Biochemist: Let's set out the two sequences first. The target is a DUF4258 domain-containing protein from Micromonosporaceae, and the binder is an antibody Fv.

Target sequence: MPELWPEGTEWDDGNFGHATAHGISADEIDQVIANGPVYRRNKRGRSADYLALGTTDGGRRVVVAVEWRPATRRVRPITAWEEGQ

Starting binder, HC and LC: VH: QVQLQESGPGLVKPSETLSLTCTVSGYSIDDGDDLGWIRQPPGKGLEWIGSIEVGVTPFYNPSLKTRVTISVDTSKNQFSLKLSSVTAADTAVYYCARSDDDSESDSEFYFDAFDIWGQGTMVTVSS VL: QSALTQPPSASGSPGQSVTISCTGTSSDFGGGTEVSWYQQHPGKAPKLMIYETSKRPSGVPDRFSGSKSGNTASLTVSGLQAEDEADYYCSSGDLWVPYVFGGGTKLTVL

Predicted complex (target, then binder):
């Protein structure tokens, strides 16, 4: 059964800089996660567990690589990029 | 030996729901591979319907998305297709298939090909 | 990803080489997109012949080779044999639509 049902994002000093390094702001990443993205499992051996595929409120198509935090039911963004960049 | 086998009714009436099951043997579907449904109308080409990886939401062909549901039953090592509101255009051979885990590529845009296919099952939509 | 274009047919004589093309747009094949090729005999399921543009699964003879240049992927069948007579489909995709098939090419061995 799918257990991935995130309640929000997790931001800390360790992920803000690299998650926002490719032109997608933290607010836009939060929007993608809040807007009900489609999740795909990331490749084995990668630090991020899943890819979240969705859109910002402004309509940008964005992929967010995330770690899943089941204890808090949050996803922790690792990196993000716009489709087509 | 990995094997996939489709099962379900071969005849479906228009406006009803087409429902198929793929039974997987020789490995556990929990292993993180993509599990897909592909169809082929008689005398025509292949069309991807959708895929699912256990633990995540399924992906669907945008042309079919509003009518397709793909689900898994890990206790039976099975995954299923439901296609609602069928018409004669949905008459096809339906295949289930597996896309194996990733190669050595670092690209996020890389997807493994379907390396194991079921034998296919013909579904006819007829009034 | 949109449609991938293949010629509807191709032919060759035993022992010769035949190349089947698969043409996409620059958005289909830019950015390192990989292509796969499937063989399908009548009444049978497709069989994977080439993955990652040029790699062969175990058990596929080395007379099947794949390549890609610009917007065109190619499957070359050398040393053509009677059993190579089949339909051939290319496939490619991205994160959003992972699997798009070409229209298919019927290969006839003369």
């Amino acid at each position: 059964m799918p257990e991935l049902w995130p309640e929000g994002t997790e931001w800390d000093d360790g992920n803000f800089g690299h998650a926002t390094a490719h032109g997608i702001s933290a607010d836009e990443i939060d929007q993608v996660i809040a807007n009900g993205p489609v999740y795909r499992r990331n490749k084995r051996g990668r630090s991020a567990d899943y890819l979240a595929l969705g859109t910002t409120d402004g309509g940008r198509r964005v992929v967010v690589a995330v770690e899943w935090r089941p204890a808090t039911r949050r996803v922790r963004p690792i990196t993000a990029w716009e489709e087509g960049q | 030996q990995v094997q996939l086998q489709e099962s379900g009714p071969g005849l479906v009436k228009p406006s009803e729901t087409l429902s198929l099951t793929c039974t997987v043997s020789g490995y556990s579907i929990d292993d993180g591979d993509d599990l897909g449904w592909i169809r082929q109308p008689p005398g025509k080409g292949l069309e991807w319907i959708g895929s699912i990886e256990v633990g995540v939401t399924p992906f669907y062909n945008p042309s079919l998305k509003t009518r397709v549901t793909i689900s898994v039953d890990t206790s039976k090592n099975q995954f299923s297709l439901k296609l609602s509101s069928v018409t004669a255009a949905d008459t096809a051979v339906y295949y289930c298939a597996r896309s194996d885990d990733d190669s050595e590529s670092d690209s996020e845009f890389y997807f493994d090909a379907f390396d194991i296919w079921g034998q296919g099952t013909m579904v006819t939509v007829s009034s | 990803q949109s449609a991938l274009t293949q010629p509807p047919s191709a032919s060759g004589s035993p022992g010769q080489s035949v190349t089947i093309s698969c043409t996409g747009t620059s958005s289909d094949f830019g950015g390192g997109t990989e292509v796969s090729w499937y063989q399908q005999h009548p009444g049978k399921a497709p069989k994977l012949m080439i993955y990652e543009t040029s790699k062969r699964p175990s058990g596929v003879p080395d007379r099947f080779s794949g390549s890609k240049s610009g917007n065109t992927a190619s499957l070359t069948v050398s040393g053509l044999q009677a059993e190579d007579e089949a339909d051939y489909y290319c496939s490619s995709g991205d994160l959003w639509v992972p699997y798009v098939f070409g229209g298919g090419t019927k290969l006839t061995v003369l």

Residues are numbered sequentially along each chain, not by an antibody scheme. What does the site look like?

Structural biologist: It joins a basic patch to a greasy one. Target Arg40, Arg41, Lys43, Arg44 and Arg46 supply positive charge, while Leu51, Leu53, Val63 and Trp81 form a nonpolar face with Glu83 at its edge. In the starting design, HC acids pair with the arginines and LC Trp96 covers part of the nonpolar face. The poses and binding changes we discuss come from a computational model; none has been observed in an experiment. Each variant is built on the best design so far, which we call the parent.

Biochemist: The first variant combines HC Gly32Asn, Gly55Asp and Phe59Gly. Gly32 lightly touches target Arg44, Gly55 grazes Glu3, Leu4 and Arg41, and Phe59 packs against Val38 and Arg40. What happens?

Structural biologist: The trio is predicted to destabilize the complex, so the parent stays. The new residues have no reliably placed contacts. One likely cost is at 59, where glycine has no side chain to cover Val38 and Arg40.

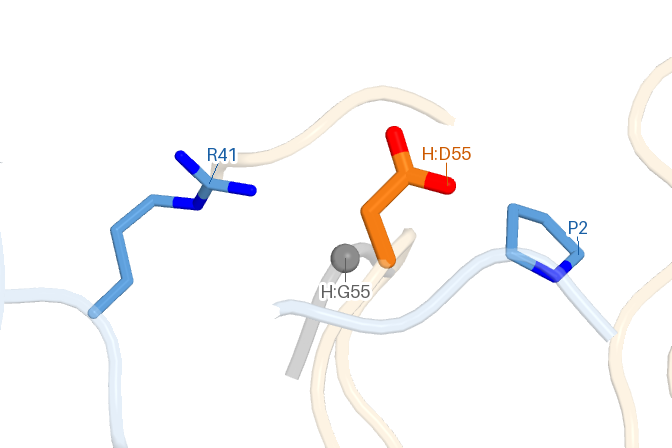
HC Gly55Asp near target Pro2 and Arg41, with the old side chain gray, the new one orange and the target's residues blue. Only one of the repeated predictions is pictured each time, with dashes for its possible hydrogen bonds; a bond that most other predictions lack is treated as absent in the text.

Biochemist: Next come HC Phe59Arg and Phe111Met. Both phenylalanines pack on target Arg40, and Phe59 also covers Val38.

Structural biologist: This pair, too, is predicted to destabilize the complex, and the parent is unchanged. The modelled pose is too uncertain to assign new contacts. Arg59 probably suffers from like charge beside Arg40, though the effect of Met111 can't be separated.

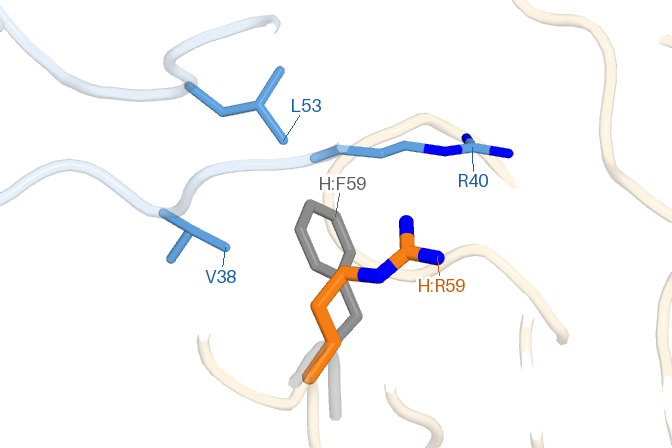
HC Phe59Arg beside target Val38, Arg40 and Leu53.

Biochemist: What about HC Asp31Gly with Ser107Phe? The backbones of Asp31 and Ser107 hydrogen-bond to target Arg44 and Lys43, respectively.

Structural biologist: The model predicts that these substitutions destabilize the complex; the parent is kept. Neither new residue settles into a dependable position. Perhaps a large nonpolar ring at 107 is a poor neighbor for charged Lys43.

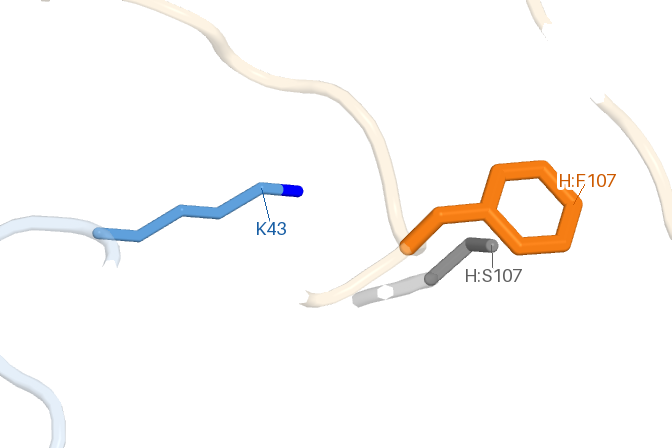
HC Ser107Phe beside target Lys43.

Biochemist: Now two LC substitutions, Asp94Gly and Trp96Phe. Asp94 has no steady contact, whereas Trp96 packs across target Leu53, Gly54, Arg61, Val63 and Glu83.

Structural biologist: Together they are predicted to destabilize the complex, leaving the parent in place. No trustworthy contacts emerge for either residue. Phe96 is still aromatic and nonpolar, so the chemistry gives no clear culprit.

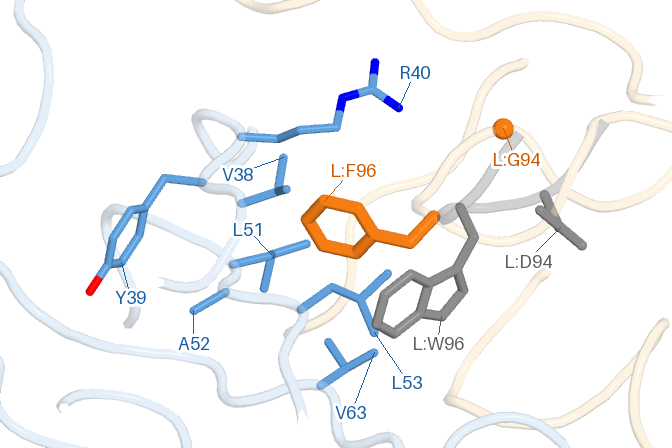
LC Trp96Phe and Asp94Gly near target Val38, Tyr39, Arg40, Leu51, Ala52, Leu53 and Val63.

Biochemist: HC Thr57Ile and Phe111Tyr come next. Thr57 makes slight contact with target Val38 and Tyr39; Phe111 packs on Arg40.

Structural biologist: That variant is predicted to destabilize the complex, so we keep the parent. The new side chains can't be placed with confidence, and the contacts don't explain the loss: Tyr111 retains an aromatic ring, and Ile57 is nonpolar beside a valine.

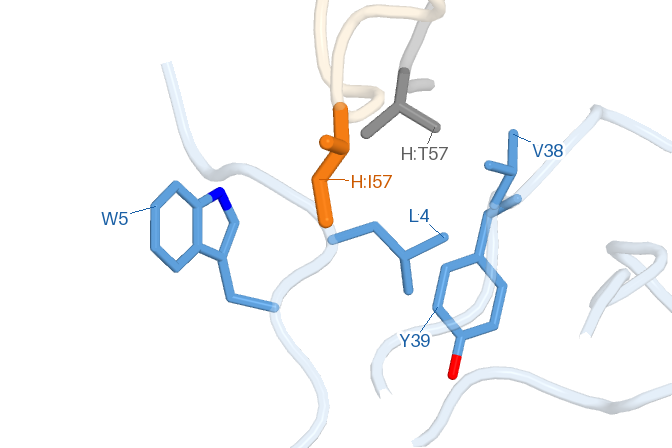
HC Thr57Ile near target Leu4, Trp5, Val38 and Tyr39.

Biochemist: Consider HC Asp31Glu with LC Pro98Glu. Asp31 gives a backbone hydrogen bond to target Arg44, and Pro98 lies lightly against Arg40.

Structural biologist: Again the complex is predicted to be destabilized, and the parent remains. Neither glutamate has a well-defined contact. The result is hard to rationalize, since both bring negative charge toward arginines.

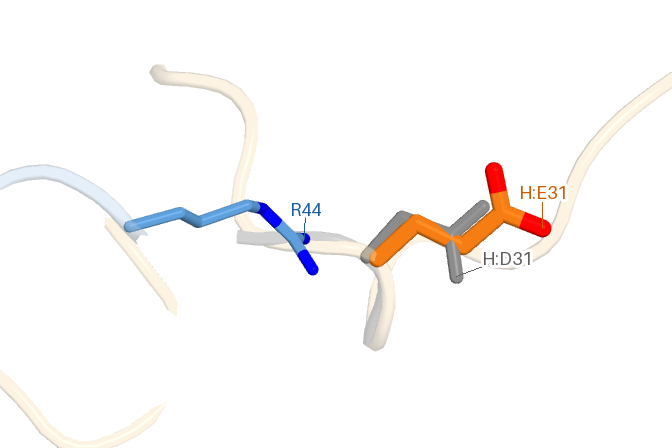
HC Asp31Glu near target Arg44, with the variant laid onto the earlier design's pose.

Biochemist: Then HC Phe59Glu and Glu108Tyr. Phe59 covers target Val38 and Arg40, while Glu108 forms a salt bridge with Arg46 and packs on Trp81.

Structural biologist: The pair is predicted to destabilize the complex; the parent stands. Its pose is poorly defined. Tyr108 can't replace the charge pairing with Arg46, which is a plausible part of the loss.

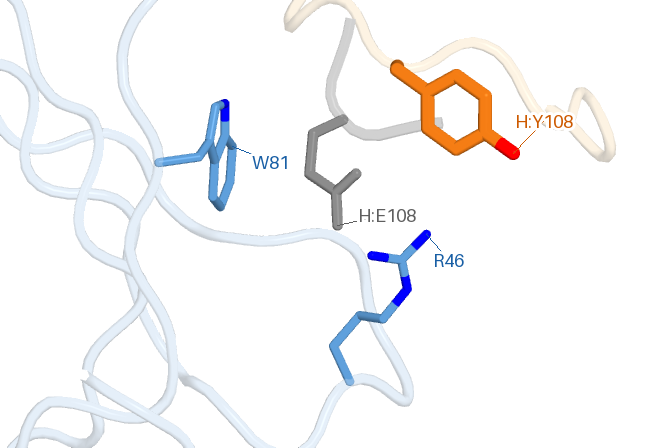
HC Glu108Tyr near target Arg46 and Trp81, with the variant laid onto the earlier design's pose.

Biochemist: How about HC Phe111Tyr with LC Leu95Asp? Phe111 packs on target Arg40, and Leu95 lightly touches Arg40, Leu51, Leu53 and Val63.

Structural biologist: Those substitutions are predicted to destabilize the complex, and the parent carries on. No firm contacts can be read from the variant. A charged Asp95 probably fits badly among leucines and a valine.

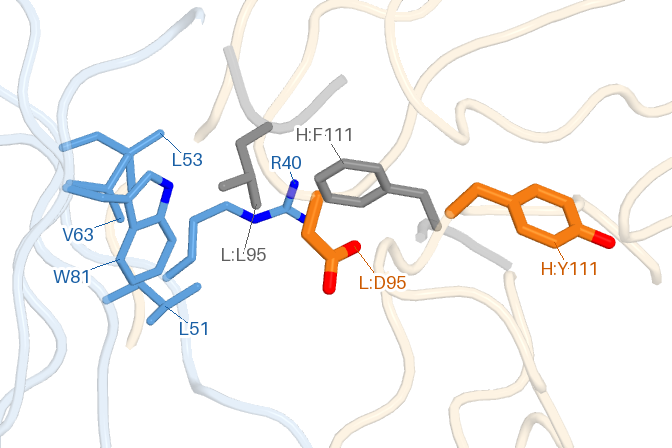
LC Leu95Asp and HC Phe111Tyr near target Arg40, Leu51, Leu53, Val63 and Trp81, with the variant laid onto the earlier design's pose.

Biochemist: The next variant has HC Glu53Tyr and LC Asp94Pro. Glu53 packs on target Arg41, forms a salt bridge with it and hydrogen-bonds to its backbone. Asp94 has no steady contact.

Structural biologist: It is predicted to destabilize the complex, so nothing is carried forward. The model doesn't resolve how either residue sits. Tyrosine gives up the salt bridge but can still pack on arginine, so Glu53Tyr can't be blamed alone.

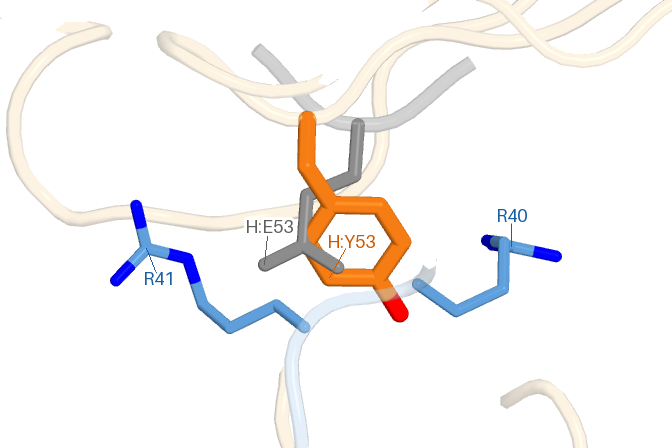
HC Glu53Tyr near target Arg40 and Arg41.

Biochemist: Here HC Glu53Tyr is paired with Val56Leu. Glu53 has the Arg41 contacts we just covered; Val56 packs on target Tyr39 and Tyr50.

Structural biologist: This variant is predicted to stabilize the complex and becomes the new parent. Tyr53 packs on Arg41, while Leu56 reaches Leu4, Tyr39, Arg40 and Tyr50. HC Gly55 also gains a backbone hydrogen bond with Glu3. Leucine's extra length probably helps it cover more of the target.

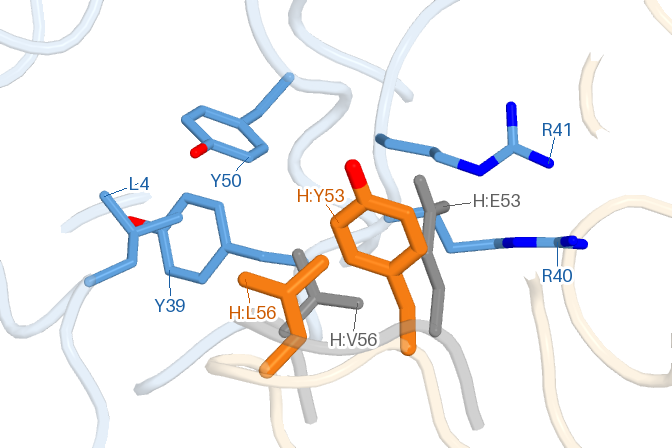
HC Val56Leu and Glu53Tyr near target Leu4, Tyr39, Arg40, Arg41 and Tyr50.

Biochemist: On that parent, HC Phe59Leu and Phe111Pro are made together. Phe59 packs on target Val38 and Arg40, and Phe111 on Arg40.

Structural biologist: The two are predicted to stabilize the complex strongly, and both are carried forward. Leu59 packs on Arg40 and Leu53, while Pro111 only brushes Lys43. Ser51 now hydrogen-bonds to Arg40, Tyr53 packs on it, and Ser105 hydrogen-bonds to Lys43. Perhaps the smaller side chains leave Arg40 more accessible; the pair doesn't show which one matters more.

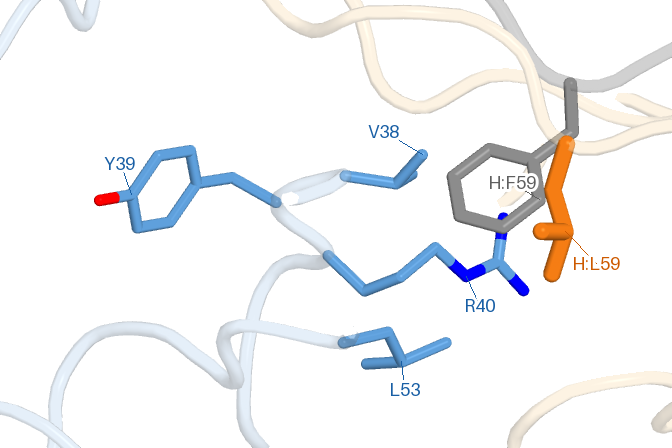
HC Phe59Leu near target Val38, Tyr39, Arg40 and Leu53.

Biochemist: Now HC Ser107Asp and Pro111Trp. Ser107 lightly touches target Lys43 and Arg46, and Pro111 has its slight contact with Lys43.

Structural biologist: A large destabilization of the complex is predicted, so the parent holds. Asp107 makes a backbone hydrogen bond to Lys43, and Trp111 packs on Arg40. However, Ser51 and Tyr53 lose their contacts with Arg40, and Asp31 loses its bond to Arg44. Bulky Trp111 may be crowding Arg40's other partners.

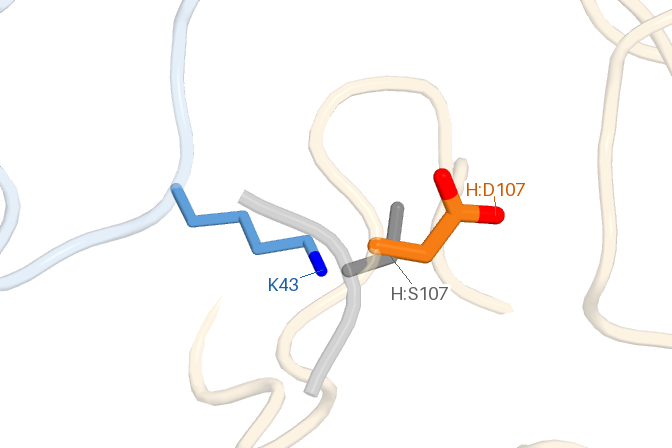
HC Ser107Asp near target Lys43.

Biochemist: What of HC Ser51Tyr, Ser107Glu and Phe109Tyr? Ser51 hydrogen-bonds to target Arg40, Ser107 grazes Lys43 and Arg46, and Phe109 packs into Leu51, Ala65, Thr79 and Trp81.

Structural biologist: The trio is predicted to destabilize the complex strongly; the parent is retained. Tyr51 packs on Arg40 and keeps a hydrogen bond to it, and Glu107's backbone bonds to Arg46. Tyr109, though, leaves the nonpolar pocket and only grazes Lys43. That lost burial is a likely cost, despite a new salt bridge between HC Asp101 and Arg41.

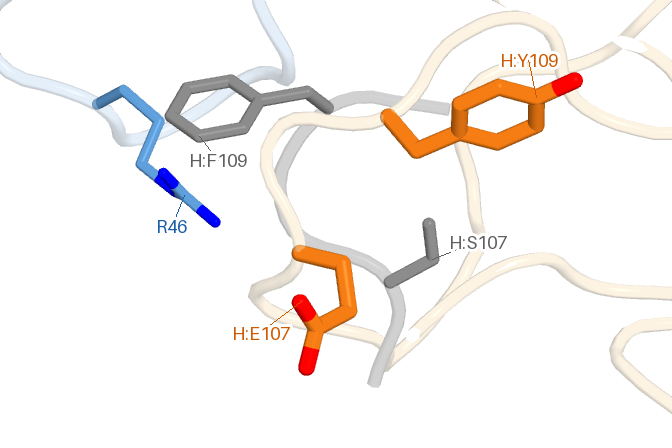
HC Phe109Tyr and Ser107Glu near target Arg46, with the old binder laid onto the new pose.

Biochemist: HC Tyr53Ile and Leu56Ile are next. Tyr53 packs on target Arg40 and Arg41; Leu56 covers those arginines plus Leu4, Tyr39 and Tyr50.

Structural biologist: They are predicted to destabilize the complex strongly, and neither is kept. The variant yields no dependable contacts. Ile53 lacks the aromatic ring that can pack on the arginines, a probable loss, but Ile56 may contribute too.

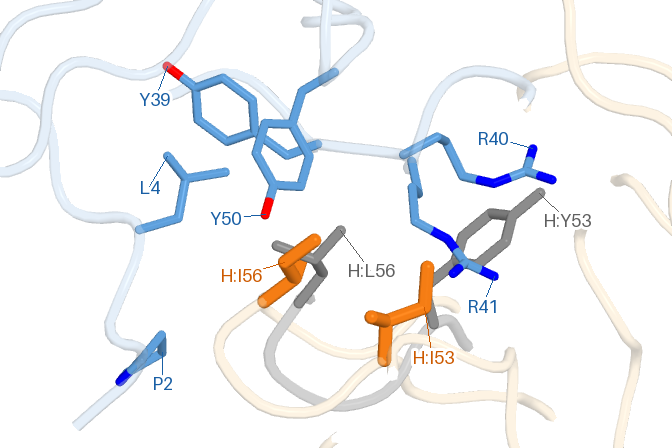
HC Leu56Ile and Tyr53Ile near target Pro2, Leu4, Tyr39, Arg40, Arg41 and Tyr50.

Biochemist: Next, HC Asp101Glu and Phe109Tyr join LC Trp96Phe. Asp101 packs on target Lys43 and Arg44, with a salt bridge and hydrogen bond to Arg44. Phe109 fills the Leu51, Ala65, Thr79 and Trp81 pocket, and Trp96 covers Leu53, Gly54, Arg61 and Glu83.

Structural biologist: This combination is predicted to stabilize the complex and becomes the parent. Glu101 makes only light contact with Lys43 and Arg44, but Tyr109 keeps all four pocket contacts. Phe96 keeps Trp96's contacts and adds Val62 and Val63, and HC Glu108 regains its salt bridge with Arg46. A nonpolar aromatic ring plausibly suits those valines, although the three effects aren't separated.

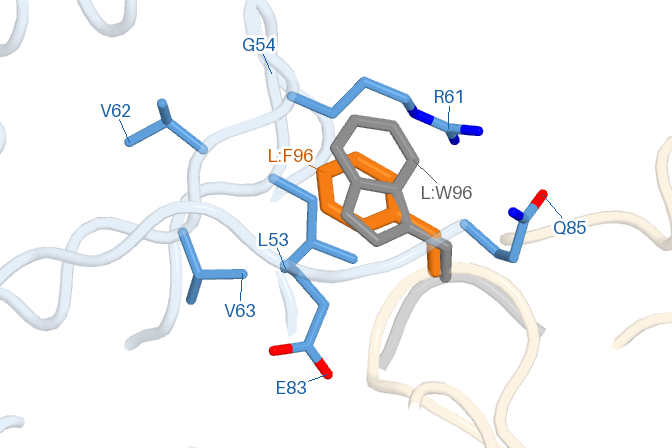
LC Trp96Phe near target Leu53, Gly54, Arg61, Val62, Val63, Glu83 and Gln85.

Biochemist: Take HC Tyr53Gly with Glu101Ile. Tyr53 packs on target Arg40 and Arg41, and Glu101 sits lightly by Lys43 and Arg44.

Structural biologist: The complex is predicted to be strongly destabilized, so the parent stays. Gly53 and Ile101 make no steady contacts, and HC Leu59 loses its packing on Leu53. Glycine offers the arginines no side chain, which probably accounts for part of the drop.

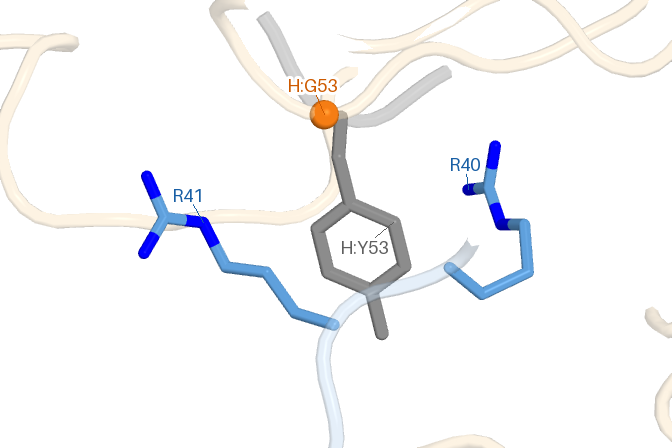
HC Tyr53Gly near target Arg40 and Arg41.

Biochemist: And HC Tyr53Phe with Glu101Leu, starting from the same contacts?

Structural biologist: That variant is predicted to destabilize the complex, and the parent is unchanged. Phe53 still packs on both arginines, and Leu101 packs on Arg41. HC Ser105 loses its contacts with Lys43 and Arg46, while Tyr109 no longer packs on Leu51. Removing an acid from this basic patch may be unfavorable, but the pair leaves that unproven.

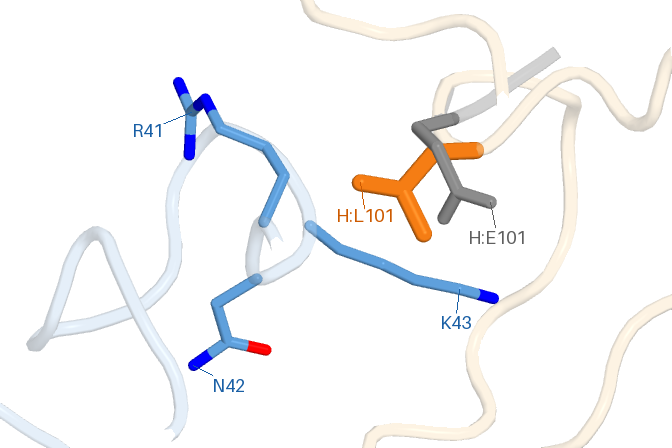
HC Glu101Leu near target Arg41, Asn42 and Lys43.

Biochemist: Which design comes out best overall?

Structural biologist: The current parent, which is predicted to bind far better than the starting design. It carries HC Glu53Tyr, Val56Leu, Phe59Leu, Asp101Glu, Phe109Tyr and Phe111Pro, plus LC Trp96Phe.

Best design, HC and LC: VH: QVQLQESGPGLVKPSETLSLTCTVSGYSIDDGDDLGWIRQPPGKGLEWIGSIYVGLTPLYNPSLKTRVTISVDTSKNQFSLKLSSVTAADTAVYYCARSDEDSESDSEYYPDAFDIWGQGTMVTVSS VL: QSALTQPPSASGSPGQSVTISCTGTSSDFGGGTEVSWYQQHPGKAPKLMIYETSKRPSGVPDRFSGSKSGNTASLTVSGLQAEDEADYYCSSGDLFVPYVFGGGTKLTVL

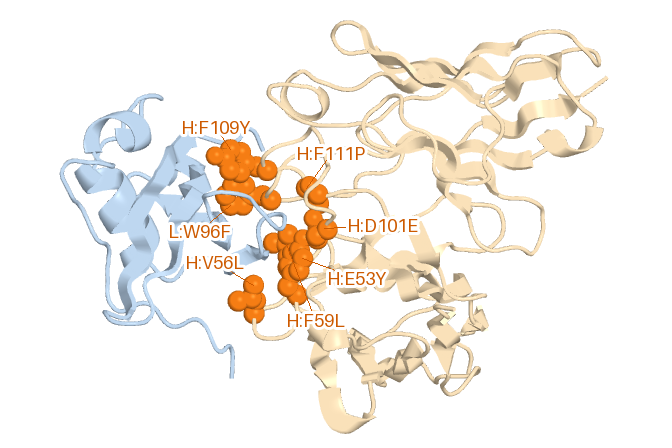
The whole final complex, with the target in pale blue, the binder in pale orange and the side chains that differ from the start as orange spheres.

Biochemist: So what does this target want from a binder?

Structural biologist: The predictions favor an aromatic residue at HC 53 to pack on target Arg40 and Arg41. Tyrosine is the best found, although it also appears in one weaker pair. Leucine suits HC 56, where it spans Leu4 through Tyr50, and HC 59, where it meets Arg40 and Leu53. Variants with glycine, arginine or glutamate at 59 all fare worse, always alongside other substitutions.

For the basic patch, keep the acids: in the final model HC Asp34 pairs with Arg40, Glu108 with Arg46 and Asp112 with Lys43. Leucine or isoleucine at HC 101 appears only in weaker variants, so an acid looks safer there too.

On the nonpolar face, HC 109 needs an aromatic ring that stays buried against Leu51 and Trp81; tyrosine appears in both a better and a worse variant, depending on whether it does. LC 96 also favors an aromatic, with phenylalanine likewise seen on both sides. LC 95 should stay nonpolar, as leucine is.

Avoid bulk at HC 111, where proline belongs to the best design and tryptophan to a much weaker one. Be wary of changing HC 31 or 107, since every variant that does so is predicted to be worse. One loose end is LC Asp94, which sits near target Glu83 with like charge; glycine and proline there came only in weaker pairs, so a better residue remains an open question.